# Fitting an antibody to the SANTA domain of Mis18-binding protein 1

How can one binder cover exposed hydrophobic side chains while satisfying the charges scattered among them? This site on the SANTA domain of human Mis18-binding protein 1 poses that problem, with aromatic, aliphatic and charged residues sharing a set of strands bordered by loops and a helix.

Target sequence: VQLQEWMIKSINNNTAICVEGKLIDVTNIYWHSNVIIERIEHNKLRTISGNVYILKGMIDQISMKEAGYPNYLIRKFMFGFPENWKE

Starting antibody Fv: VH: QITLKESGPTLVKPTQTLTLTCTFSGFSLSRPRAHASWIRQPPGKALEWLASIYTNNGKVYNPSLKSRLTVTKDTSKNQVVLTMTNMDPVDTATYYCARIQFFTFFYWGQGTLVTVSS VL: DIQMTQSPSSLSTSVGDRVTITCRASQDISIFLAWYQQKPGKAPKLLIYDANNLQSGVASRFSGSGSGTDFTFTISSLQPEDVATYFCQQTYSPPLTFGQGTKLEIK

A model of the two together, with the target as the first chain:
Amino acid sequence: VQLQEWMIKSINNNTAICVEGKLIDVTNIYWHSNVIIERIEHNKLRTISGNVYILKGMIDQISMKEAGYPNYLIRKFMFGFPENWKE
Amino acid sequence: QITLKESGPTLVKPTQTLTLTCTFSGFSLSRPRAHASWIRQPPGKALEWLASIYTNNGKVYNPSLKSRLTVTKDTSKNQVVLTMTNMDPVDTATYYCARIQFFTFFYWGQGTLVTVSS
Amino acid sequence: DIQMTQSPSSLSTSVGDRVTITCRASQDISIFLAWYQQKPGKAPKLLIYDANNLQSGVASRFSGSGSGTDFTFTISSLQPEDVATYFCQQTYSPPLTFGQGTKLEIK
Repeated sequence: VQLQEWMIKSINNNTAICVEGKLIDVTNIYWHSNVIIERIEHNKLRTISGNVYILKGMIDQISMKEAGYPNYLIRKFMFGFPENWKE
Repeated sequence: QITLKESGPTLVKPTQTLTLTCTFSGFSLSRPRAHASWIRQPPGKALEWLASIYTNNGKVYNPSLKSRLTVTKDTSKNQVVLTMTNMDPVDTATYYCARIQFFTFFYWGQGTLVTVSS
Repeated sequence: DIQMTQSPSSLSTSVGDRVTITCRASQDISIFLAWYQQKPGKAPKLLIYDANNLQSGVASRFSGSGSGTDFTFTISSLQPEDVATYFCQQTYSPPLTFGQGTKLEIK
């Protein structure tokens, strides 16, 4: 699954993360992932259900700020998931 | 404070087309991630999701009703419009619009009861 | 399609009692479940999202738990204003589907 205009959502009292973004296809719909359990690459993630998500482009900074995430967190995820993303 | 208000006819005859309008206040449909949905509730029954429309004009419909539904958006009027064709008495329900995010309905309109009868 | 089954369909308890409502999904939906309160003649109001997160402005006596297929909604101490119908909704994938509801009364 490939997403653009993506953002993260911290869930379960900040113990888990999922991603939401626009599906890279002709439907122009938004989709969210299951809980992310593995960082394969900075832009390639695996969920608890085994699905693989590929993130295209930078994080949606405007939407992250509107959701209340601090700037340091937005910068850490600017181009994908950092190696210490579980923090 | 975001508010949503549904408007349209309250009585429709069988076979007619229903058109409902949802007007947003305190929230712009032209901003990023401004997504909306329509949901209905027949009297005494469960809620049924009908359709969603996304900021980028992407649309998704309940497969059971897809052939009868059209959802559109007019960002200049801050409105979302639902059209449902070939109305039948079983379509009698309260129709709600809502703001959707992460497949969750965070804010709802007050709803409008649409009765379909001869 | 993911079917959501609530139990009980109705419940009558006293002010101050603990209320428990359950919701079961026909397949694993992880933690992607929401709970709504609907008072008579009113629109639903979101109480809980992602199984256990309390929406802003919602009283702390409301809570949720569960993952996978089995979910629980709890009111720790029932108040008179909590008379309503409560619904779960899976937020996992379209078509988005709701439980049939649980009507809560005070007696």

Both the structures and the effects of substitutions on binding are computed, not measured. Numbering runs sequentially along each chain, and each mutant is made from and compared with the baseline, the best design so far.

## Light-chain loops and heavy-chain CDR-H2

Does light-chain N52T/N53T improve complementarity with the target? Yes, predicted binding improves, and this mutant becomes the baseline. Light-chain N52 hydrogen-bonds to target N12, and light-chain N53 grazes target N12 and N13, whereas both threonines only brush N12. These contacts do not explain the gain.

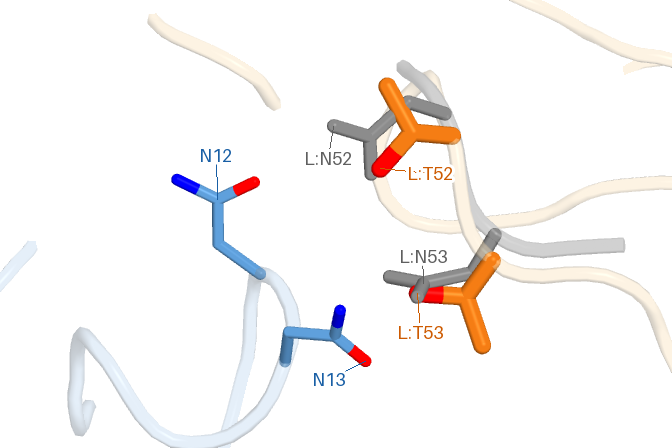
Light-chain N52T/N53T beside target N12 and N13, with old side chains gray, new ones orange and target residues blue. These views use one predicted model apiece and draw its polar contacts as dashes; some don't hold up in repeat predictions, and the text doesn't count them.

Is heavy-chain Y54F with light-chain I31V better, worse or the same as the baseline? Better, by prediction, and both substitutions carry forward. The heavy-chain ring still rests on target I29 and Y30, and the smaller light-chain valine still meets target I11. Shedding a hydroxyl or a carbon may refine these hydrophobic fits, but neither change is isolated.

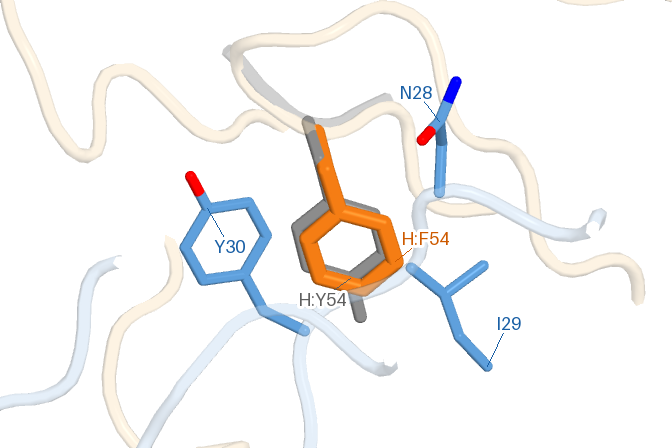
Heavy-chain Y54F beside target N28, I29 and Y30.

Is heavy-chain I100M with light-chain P94L harmful or helpful? Neither, apparently: predicted binding is similar, and the baseline stays. Heavy-chain position 100 makes no lasting target contact either way, while light-chain leucine lies against target W31 as proline does.

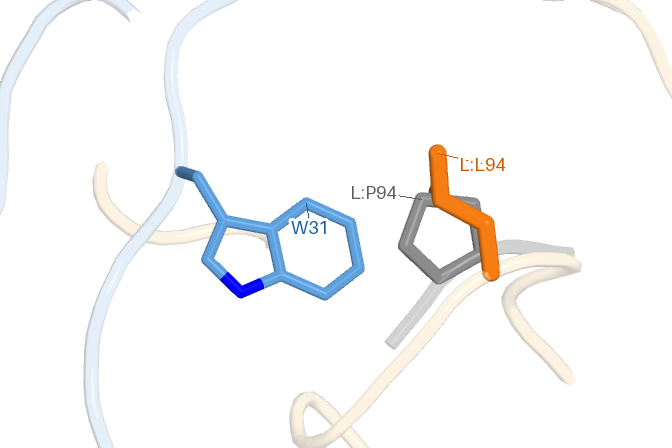
Light-chain P94L beside target W31.

Should heavy-chain F54Y with light-chain T52N be considered a downgrade? No, it is modelled as a lateral move, and the baseline stays. Tyrosine keeps the packing on target I29 and Y30, and asparagine regains its hydrogen bond to target N12. These reversals hint that the earlier gains owe more to light-chain N53T and I31V, although opposing effects could cancel.

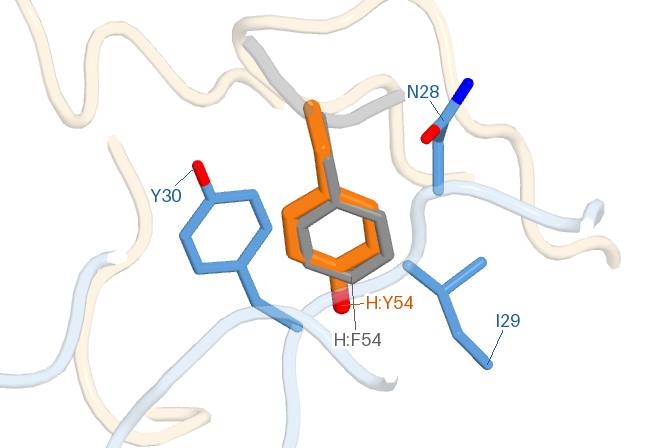
Heavy-chain F54Y beside target N28, I29 and Y30.

## The strand face and its surroundings

Is heavy-chain R31N/F102Y expected to enhance or reduce affinity? To reduce it greatly. In the baseline, heavy-chain R31 forms a salt bridge with target E66, and heavy-chain F102 nestles among target M7, K9, C18, E20 and H32. The mutant cannot be placed reliably, so a lost charge pair and a crowded hydroxyl are only possible causes.

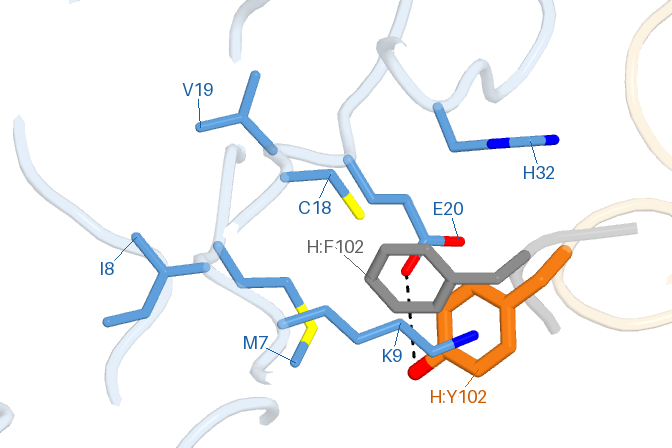
Heavy-chain F102Y among target M7, K9, C18, E20 and H32.

Is heavy-chain V60M with light-chain F32K harmful or helpful to the complex? Very harmful, by prediction. The methionine gains contact with target I29. The lysine keeps contact with target H32 and hydrogen-bonds to the target S33 backbone, but loses the ring's packing on target C18 and N34. It also sits near target K9, where repulsion probably adds to the cost.

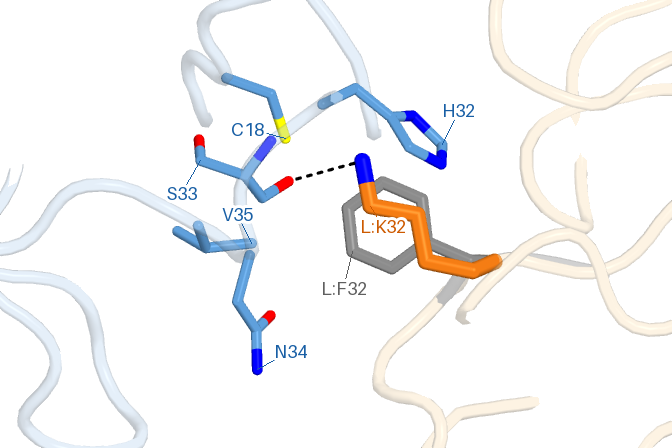
Light-chain F32K beside target C18, H32, S33 and N34.

Does heavy-chain F54V with light-chain S93F improve complementarity? No, predicted binding worsens sharply, and no trustworthy arrangement emerges. Valine may be too short to cover target I29 and Y30, or phenylalanine too bulky where serine meets target W31.

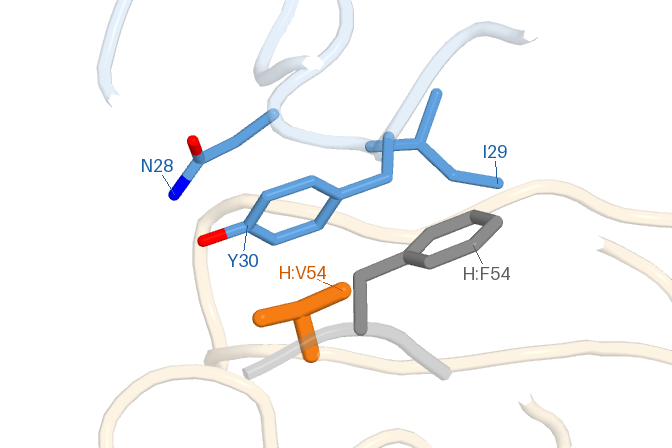
Heavy-chain F54V beside target N28, I29 and Y30.

Is heavy-chain H35F/R99Y better, worse or the same as the baseline? Far worse, as computed, with its position on the target uncertain. In the baseline, heavy-chain H35 leans on target Y30, and heavy-chain R99 just reaches target E66. Such modest contacts do not explain the drop.

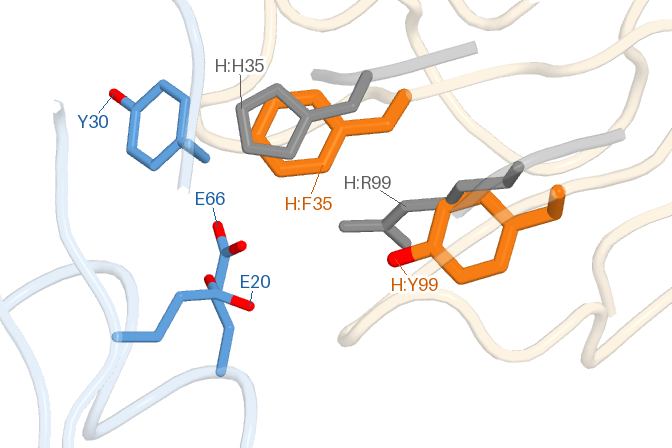
Heavy-chain H35F/R99Y with target E20, Y30 and E66.

Is heavy-chain F102T/F103T harmful or helpful? Harmful, the prediction suggests. Heavy-chain position 102 trades its broad packing and backbone hydrogen bond to target E20 for contact with target Y30. Heavy-chain position 103 gains a hydrogen bond to target H32 but loses target W31. Small polar side chains seem unable to cover this face as rings do.

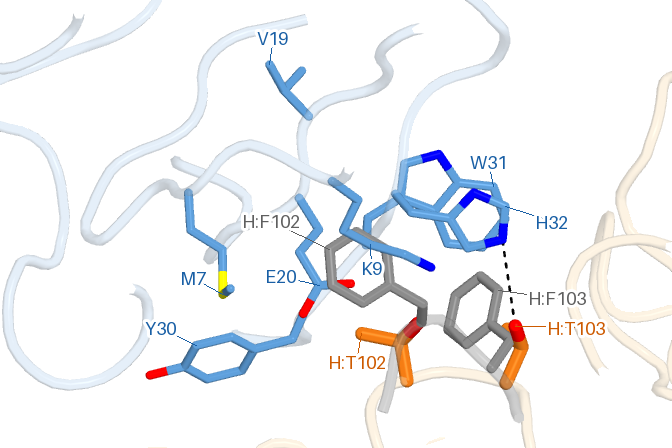
Heavy-chain F102T/F103T against target M7, K9, E20, Y30, W31 and H32.

Should heavy-chain H35F with light-chain S93T count as a downgrade? No, predicted binding is essentially level, and the baseline stays. Phenylalanine preserves the contact with target Y30, while threonine only skims target W31. This tolerance points toward heavy-chain R99Y, alone or in combination, as the trouble in H35F/R99Y.

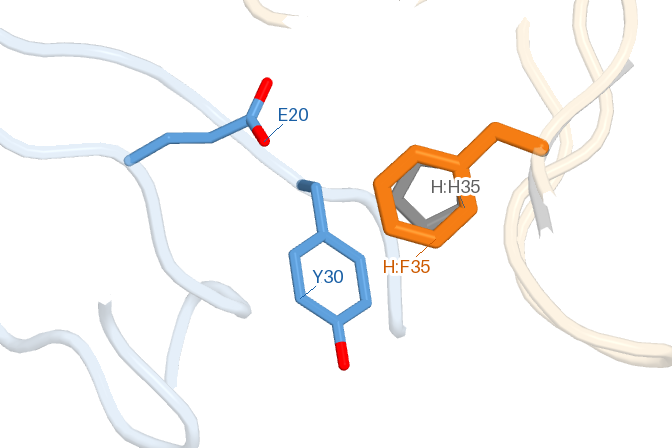
Heavy-chain H35F beside target E20 and Y30.

Is heavy-chain F103H with light-chain S30H expected to enhance or reduce affinity? A large reduction is expected, and the mutant has no dependable placement. Histidine may be too polar to replace phenylalanine against target W31 and H32, or may disrupt the hydrogen bond that light-chain S30 makes to target N34.

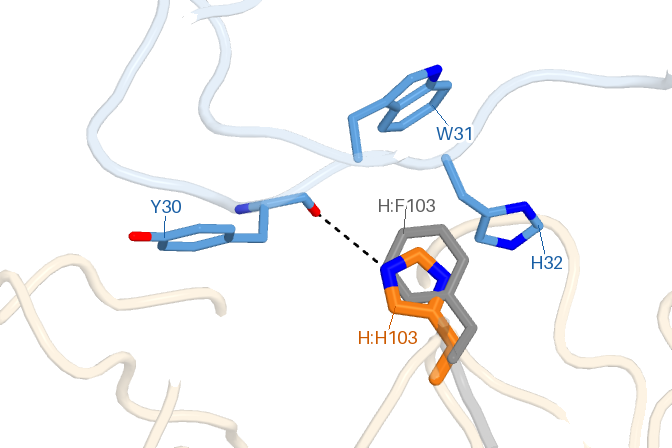
Heavy-chain F103H beside target Y30, W31 and H32.

## The acidic rim and neighbouring strands

Is heavy-chain R33N with light-chain F32S harmful or helpful to the complex? Severely harmful in the model, which finds no convincing fit. In the baseline, heavy-chain R33 forms salt bridges with target E20 and D60, and light-chain F32 covers target C18, H32 and N34. Short, neutral replacements probably supply neither the charge nor the coverage.

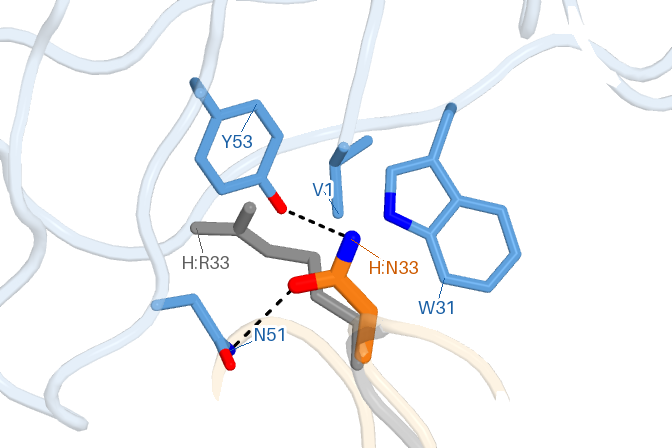
Heavy-chain R33N, with the old binder laid onto the new pose and target V1, W31, N51 and Y53 drawn.

Does heavy-chain P32R/N56W improve complementarity? Yes, predicted binding improves, giving a new baseline. Arginine keeps proline's contact with target I62 and adds salt bridges to target E5 and D60. Tryptophan retains asparagine's hydrogen bond to target E5 and contact with target K22, while spreading over target G21, N28, I29 and Y30. Together these gains appear to outweigh losses at heavy-chain R33, including its salt bridge to target E20.

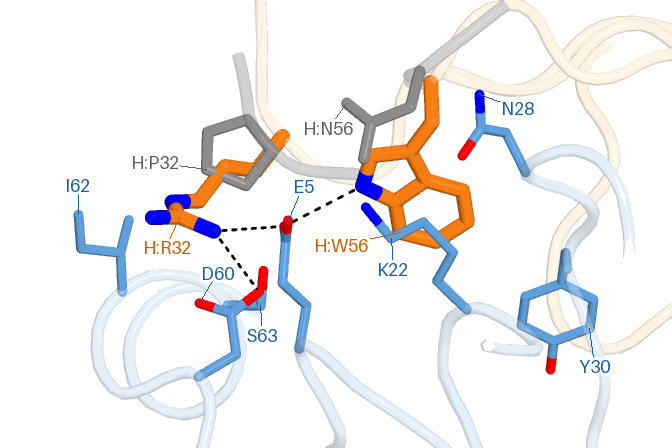
Heavy-chain P32R/N56W among target E5, K22, N28, Y30, D60 and I62.

Is heavy-chain W56L with light-chain D50L better, worse or the same as the baseline? Far worse, by prediction. The heavy-chain leucine reaches only target K22 and N28. The light-chain leucine touches target K9 but cannot form aspartate's salt bridge with it. Reduced coverage and an unpaired charge may both contribute.

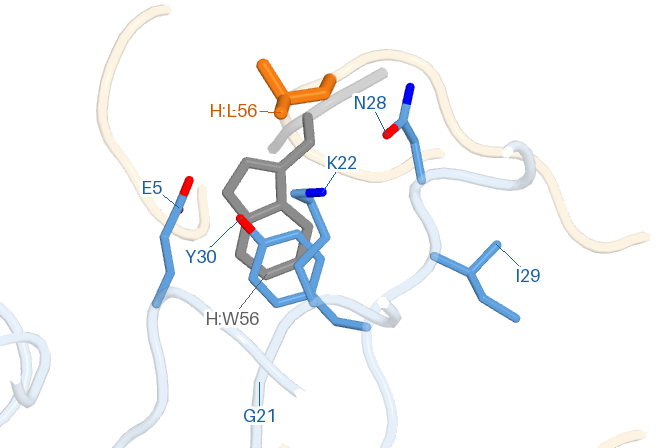
Heavy-chain W56L with target E5, G21, K22, N28, I29 and Y30.

## The whole interface

The best design carries heavy-chain P32R/Y54F/N56W and light-chain I31V/N52T/N53T, and is predicted to bind far better than the start.

Its sequence: VH: QITLKESGPTLVKPTQTLTLTCTFSGFSLSRRRAHASWIRQPPGKALEWLASIFTWNGKVYNPSLKSRLTVTKDTSKNQVVLTMTNMDPVDTATYYCARIQFFTFFYWGQGTLVTVSS VL: DIQMTQSPSSLSTSVGDRVTITCRASQDISVFLAWYQQKPGKAPKLLIYDATTLQSGVASRFSGSGSGTDFTFTISSLQPEDVATYFCQQTYSPPLTFGQGTKLEIK

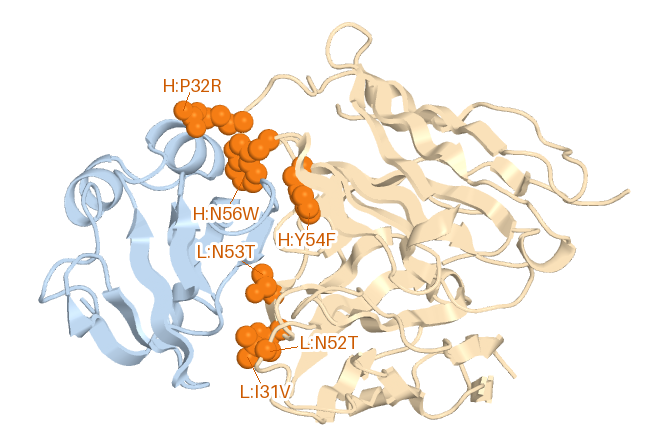
The final complex, with the target pale blue, the binder pale orange and side chains that differ from the start as orange spheres.

The predictions favor aromatic coverage of the target's strands: heavy-chain F54 and W56 over target I29 and Y30, and heavy-chain F102 and F103 with light-chain F32 around target H32. They also favor matched charges, with heavy-chain R31, R32 and R33 facing the acidic rim of target E5, D60 and E66, and light-chain D50 paired with target K9. Tyrosine appears tolerable at heavy-chain 54, as do phenylalanine at heavy-chain 35 and leucine at light-chain 94.

Because the substitutions come in pairs, individual roles remain inferences. Within that limit, the predictions argue against replacing the central rings with small or more polar side chains, removing charged partners, or placing a positive charge beside target K9.